Q: The target is flavodoxin from Desulfovibrio: MKSTFRPTRRFFLKQATTGALALGLFPLMGCAPAWGAAAKTPAAPGATGAAPGGKPLVVYFSRSGNTRRLAELIHKRVGGDILEITPVTPDPADSQATVDQAKREQADTARPAVNTKIADPGQYSVIFLGYPNWWSSMPMPVWTFVEQNGLDGKTIAPFCTHGGGGMGHSESDLKKLLPHARVLKGLAVRGTSAGGAEKTVEKWLEGLGNALIETTTGNPAIYPDGAY

The starting design is an 86-residue minibinder: ELTTTEKFLKEGFNLLKKGYTPKETIEYVRGALNMVGQEGDIDKLAKKLGFDIDKYINDPKKIEKFLKKLEKEYKKYEKKYKKKKK

Predicted starting complex, target first:
């Protein structure tokens, strides 16, 4: 071993609790009522493995900030909690070192340690999982997070920022990592477009909400935008 | 002293000399730039040279021609940069 880095002990003790409290207080009207509404009227208890009545979680990895901006747009629409996946060993400041490290981690099928942990996965009805496309899939810290946080059996909505490769094979990798999860159709956005992707996000979320309503109820009277 | 984008372009040109396909070379440069928040820089350069990477990504002759043109422009710039150092 292997200890290439020693984080400060106080820094770790504060990581797990901060994000959940700041974002749960003000559900925005007109923003993502479909997720709350779909969760309120589930089908028969034995129809799915999904937990009705939970809130969304937006969780993401971002090195350059593009995925963070896209995650923030999604969170503004869907509400719930937002968490950033942070590696225990920070990404190198040097650009070439970052590119080389990502390549080595993928080639070695590494599981770099991450600080981020979900205290109670059972409270979330849907997990929006965000990452940049690194070498045709998720950065390896995202693999660590996915394996360690009780996500199998959950509904996962992946989203990705990229330089031209779209989702790559990240969706199939998620299905292999989480064989009992419902992995929804992901959203791929060019990194340069992440800050202006509001309409693209709205259209994607509408499609997800319709798919979840169709599966759960079969009743089209329950729409994502509710009463209006 | 090279910018981040220039360094990754230089590595891309080296990959092409090592026998990587034109498509693999472009995908490396785009991927590396994406990791460091510079994704679009090669697309902007292509546009200035009258080339649309996405339109032709599966046409190896056109991608190779573009990469050779880009390398020529890069070498001109690199020589000019060396002159300023002296």

All structures and changes in binding here are computed predictions, not laboratory measurements.

In helix 2, binder M35 rests against target V99, A102, W134 and W135. How does the M35→D mutant bind compared with the starting design?

A: It is predicted to bind far more weakly, so the starting design remains the parent. No reliable pose emerges. Aspartate probably fails because it puts a short, charged group where a long, nonpolar side chain fills a hydrophobic pocket.

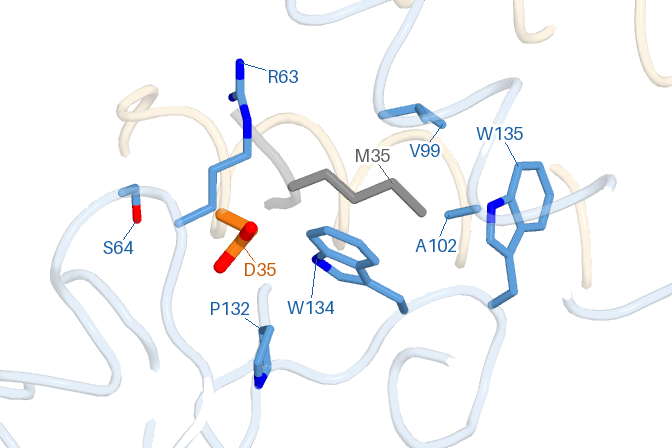
M35→D beside target V99, A102, W134 and W135, with the old side chain gray, the new one orange and target residues blue. Only one of the repeated predictions is pictured each time, with dashes for its possible hydrogen bonds; the text counts only contacts that most of the models share.

Q: Besides M35 in its pocket, binder A32 touches target V99, E39 hydrogen-bonds to target N66 and the T192 backbone, and D43 forms a salt bridge with target R190. Is A32→I + M35→V + E39→M + D43→Y going to bind worse?

A: Yes, far worse in the prediction, and the parent stays. The binder finds no convincing placement. Shortening the pocket residue and removing two carboxylates could undermine both nonpolar and polar contacts, but no single mutation can be blamed.

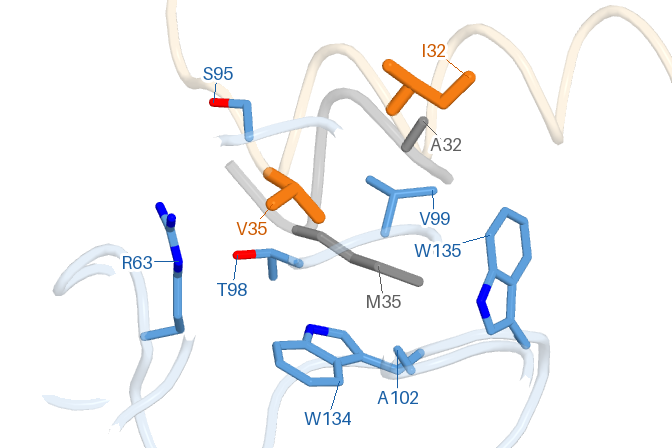
M35→V and A32→I, laid onto the parent's pose, near target V99, W134 and W135.

Q: Binder G37, in a loop, only grazes target S64 and N66. What happens to binding with G37→N?

A: It is expected to go down, so glycine stays. The asparagine lies against target N66, the binder shifts, and its E39 loses the hydrogen bonds to target N66 and T192, along with its contact with G191. A side chain here may crowd out a more useful neighbor.

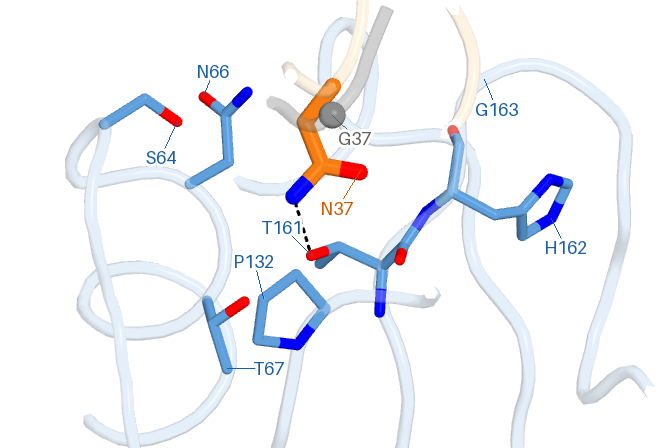
G37→N near target S64 and N66, with the parent laid onto the new pose.

Q: Binder V36, in helix 2, touches target S95. What does V36→L do to affinity?

A: It reduces predicted affinity and is not kept. Leucine reaches target V99 as well as S95, and binder E39 gains a hydrogen bond to the target G191 backbone. These added contacts do not explain the decline.

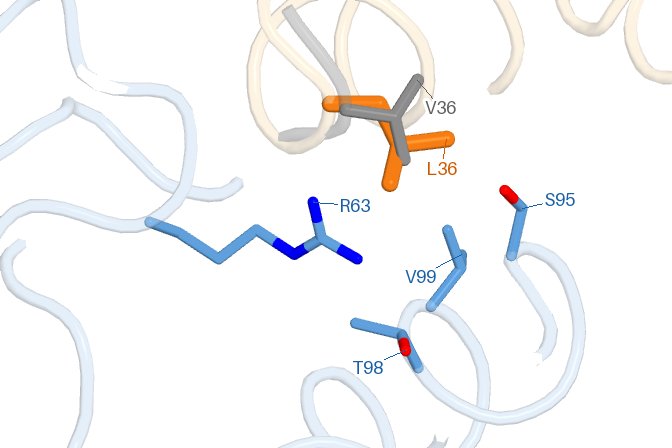
V36→L beside target S95, T98 and V99.

Q: Along binder helix 2, Y28 meets target W135, A32 meets target V99, M35 fills the pocket and V36 meets target S95. How does Y28→S + A32→W + M35→I + V36→D compare with the parent?

A: Its modelled binding is much weaker, and it is dropped. There is no dependable pose to inspect. Changing size, shape and charge together probably spoils the fit of this largely nonpolar face.

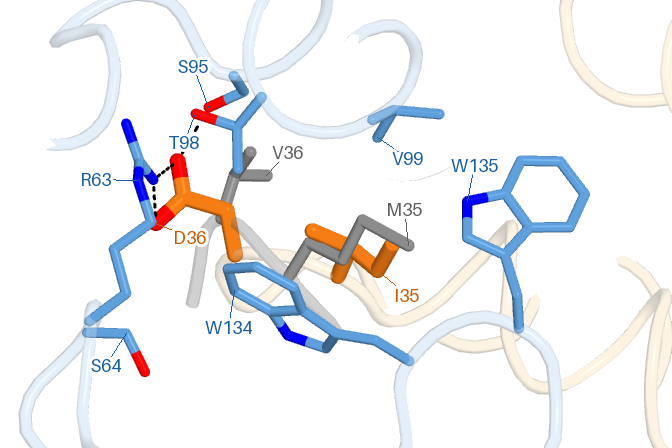
M35→I and V36→D near target S95, V99, W134 and W135.

Q: In helix 3, binder E39 lies against target G191 and T192, hydrogen-bonding to N66 and the T192 backbone. Will E39→D bind worse?

A: No, it is predicted to bind better, and it becomes the parent. D39 forms a salt bridge with target R190 and hydrogen-bonds to the G191 and T192 backbones and the T192 side chain. The shorter reach seems to seat the carboxylate better here, although the bond to target N66 disappears and binder N34 loses its bond to the target N133 backbone.

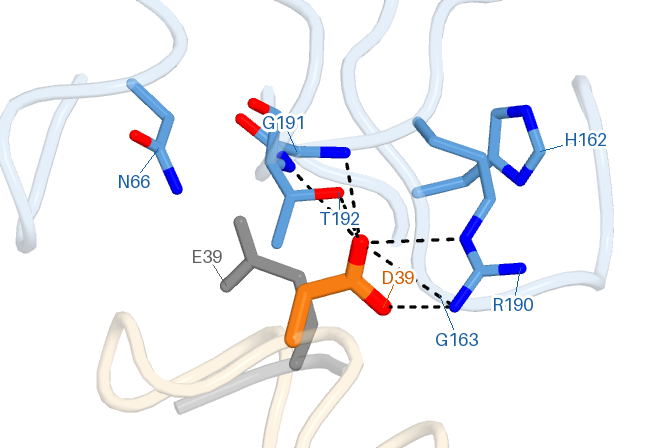
E39→D among target N66, R190, G191 and T192.

Q: Binder N34, in helix 2, sits against target H162 and G163. What happens to binding with N34→L?

A: Predicted binding stays about level, so the parent is unchanged. Leucine keeps the contact with target H162, while binder D39 loses its bond to the target T192 side chain. Position 34 apparently does not need a polar group.

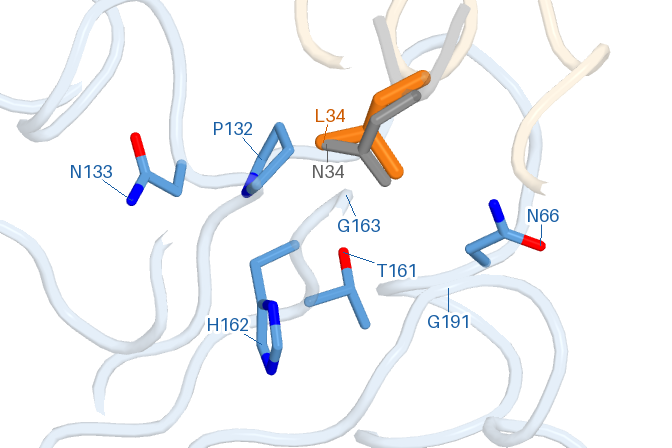
N34→L beside target H162 and G163.

Q: In helix 1, binder F8 covers target S95, Q96 and V99. Binder R30 touches target G163 near R190, binder D39 engages target R190 through T192, and binder G40 brushes that same stretch. What does F8→Y + R30→N + D39→E + G40→A do to affinity?

A: It sharply reduces computed affinity, and none of it is kept. No trustworthy pose results. Undoing the favorable aspartate plausibly contributes, but its share cannot be separated from the other mutations.

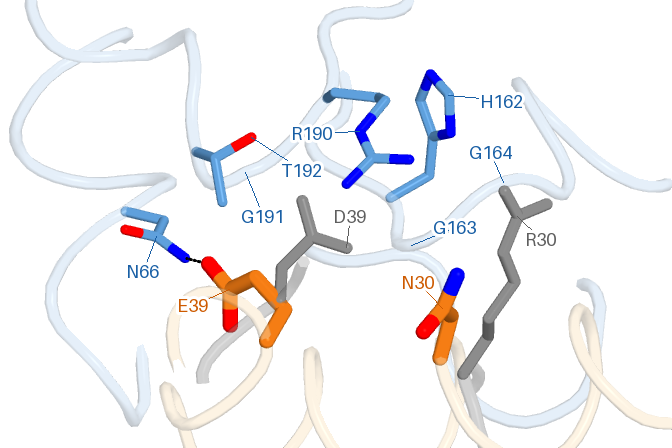
D39→E and R30→N near target G163, R190, G191 and T192.

Q: Binder D39 has its salt bridge to target R190 and hydrogen bonds to G191 and T192. How does D39→L bind relative to the parent?

A: Far more weakly, by prediction, so aspartate remains. The binder moves, leaving leucine against target G163. Leucine's side chain can neither pair with a charge nor accept hydrogen bonds, which likely accounts for the loss.

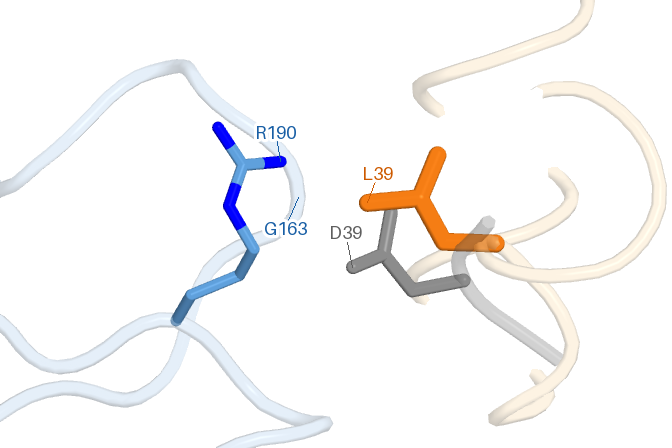
D39→L near target G163 and R190, with the parent laid onto the new pose.

Q: Binder G31, in helix 2, makes no consistent target contact. Is G31→T going to bind worse?

A: Yes, it is predicted to be much worse, and the parent stands. Threonine meets target W134 and W135 and hydrogen-bonds to the W135 backbone. The binder repositions, its R30 reaching target G164 and its N34 bonding to the target T161 backbone. However, binder M35 loses target A102 and W135, and D39 loses its salt bridge. In this parent, making room for threonine seems to cost more than it returns.

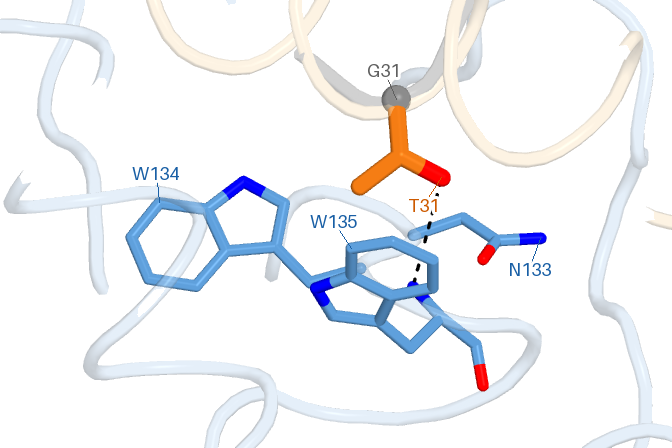
G31→T beside target N133, W134 and W135, with the parent laid onto the new pose.

Q: Binder N34 still rests on target H162 and G163. What happens to binding with N34→D?

A: It is expected to fall steeply, so the mutation is discarded. In a shifted pose, aspartate hydrogen-bonds to target N66, while binder M35 loses target T98 and D39 loses a bond to target T192. Since asparagine and leucine are both tolerated, the likely trouble is a negative charge tucked against these target loops.

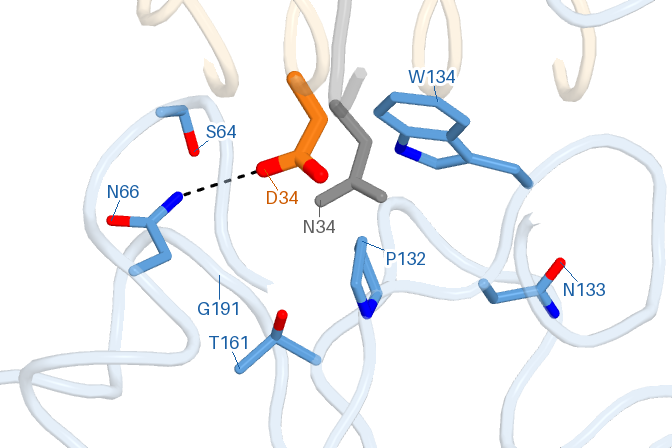
N34→D near target S64, N66 and N133.

Q: Binder F8 lies over target S95, Q96 and V99, loop residue Y20 skims target K103, V36 touches target S95, and D43 pairs with target R190. What does F8→Y + Y20→W + V36→I + D43→E do to affinity?

A: It greatly lowers predicted affinity, and the parent is retained. The pose changes: Y8 keeps only target Q96, W20 has no lasting contact, I36 stays on target S95, and E43 hardly reaches target R190. Binder D39 also loses its salt bridge and some of its hold on target G191 and T192. Losing both bridges may matter, though the responsible mutation is unclear.

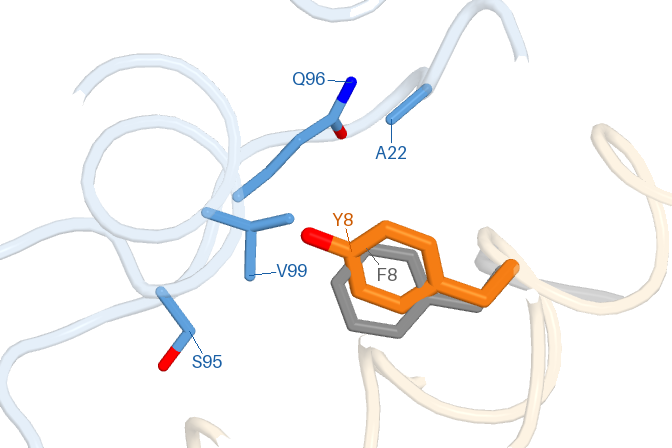
F8→Y near target S95, Q96 and V99, with the parent laid onto the new pose.

Q: Binder E11 in helix 1, G31 in helix 2 and K82 in helix 4 have no stable target contacts, while N34 touches target H162 and G163. How does E11→K + G31→T + N34→L + K82→L compare with the parent?

A: It is modelled to bind more tightly, and all four mutations pass into the new parent. T31 lies against target W134 and W135, while L34 touches target H162 and hydrogen-bonds through its backbone to target S64. K11 just reaches target Q96 and D100, and L82 makes no regular contact. The binder shifts, bringing its L45, L70 and E73 against target F5, while D39 gives up its salt bridge and a bond to target T192.

Alone, G31→T is very unfavorable and N34→L roughly neutral, so context matters. Perhaps leucine, a helical turn away, helps accommodate threonine, or lysine suits the nearby target D100, but no mutant isolates the cause.

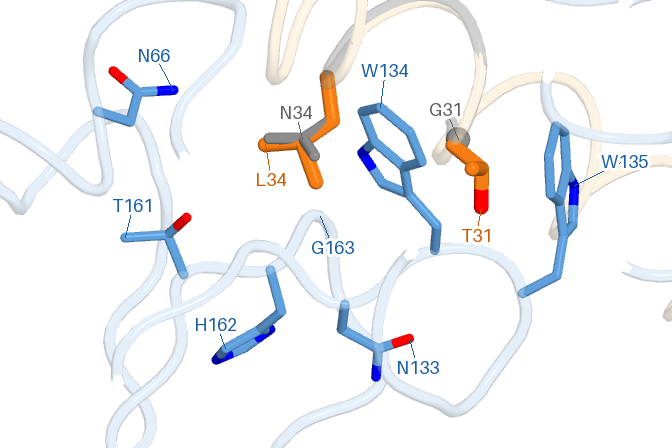
N34→L and G31→T near target W134, W135 and H162, with the previous parent laid onto the new pose.

Q: In helix 2, binder R30 now hydrogen-bonds to the target G163 backbone, close to the positive charge of target R190. Will R30→L bind worse?

A: No, predicted binding improves, and this mutant becomes the parent. Leucine settles against target G163. As the pose adjusts, binder K11 rests on target Q96, and D43 touches and hydrogen-bonds to target T192. Binder Y28, D39 and L45 lose contacts with target Q96, G191 and F5, respectively. Relief of repulsion between the arginines probably outweighs those losses.

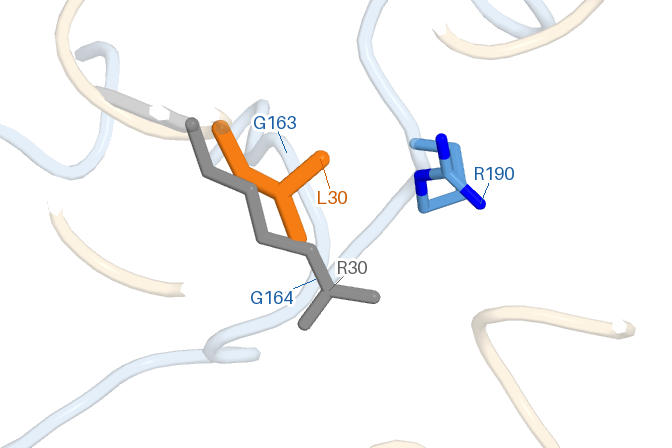
R30→L beside target G163, G164 and R190.

Q: Binder T31 lies against target W134 and W135. What happens to binding with T31→I?

A: Computed binding goes down, so threonine stays. Isoleucine keeps both tryptophans and adds target V99, so the contacts offer no clear explanation. Its extra bulk may fit less well.

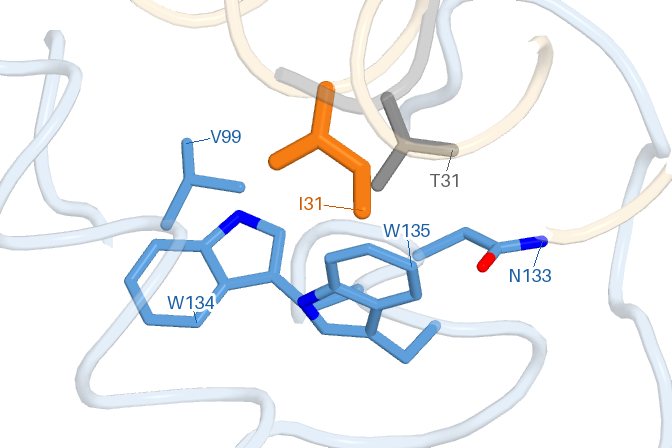
T31→I beside target V99, W134 and W135.

Q: Which design comes out best overall?

A: The one carrying E11→K + R30→L + G31→T + N34→L + E39→D + K82→L. It is predicted to bind far better than the starting design, with a confidently modelled interface.

Its sequence is: ELTTTEKFLKKGFNLLKKGYTPKETIEYVLTALLMVGQDGDIDKLAKKLGFDIDKYINDPKKIEKFLKKLEKEYKKYEKKYLKKKK

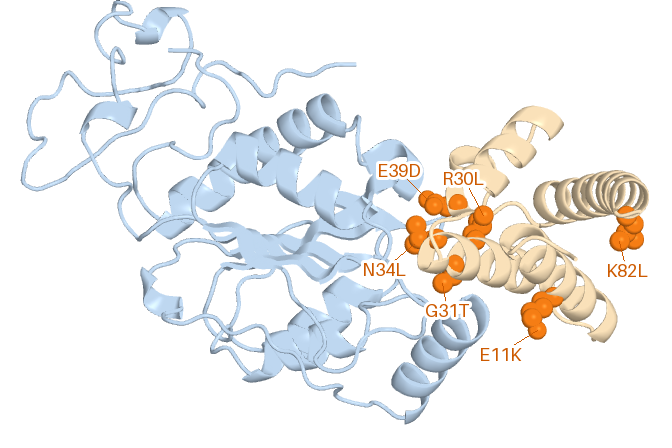
The whole final complex, with the target pale blue, the binder pale orange and side chains that differ from the start as orange spheres.

Q: What does this target want from a binder?

A: The predictions favor a largely nonpolar helix 2 centered on binder M35, whose long, flexible side chain lies among target T98, V99, A102, W134 and W135. Around it, the binder's aromatic F8 and Y28 and compact A32 and V36 cover target S95, Q96, V99 and W135. Binder position 34 suits an uncharged residue against target H162. At 31, threonine is preferred to isoleucine beside the tryptophans, but it appears in an improved design only with accompanying mutations.

Along the target's R190 to T192 strand, the predictions favor acidic binder residues: D39 for hydrogen bonds to target T192 and nearby N66, and D43 and D54 for salt bridges with target R190, which binder I53 also touches. At binder position 30, close to that arginine, leucine does better than another positive charge.

They disfavor aspartate at binder positions 34 and 35, leucine at 39, and the added bulk of leucine at 36 or asparagine at 37, even where it creates new contacts.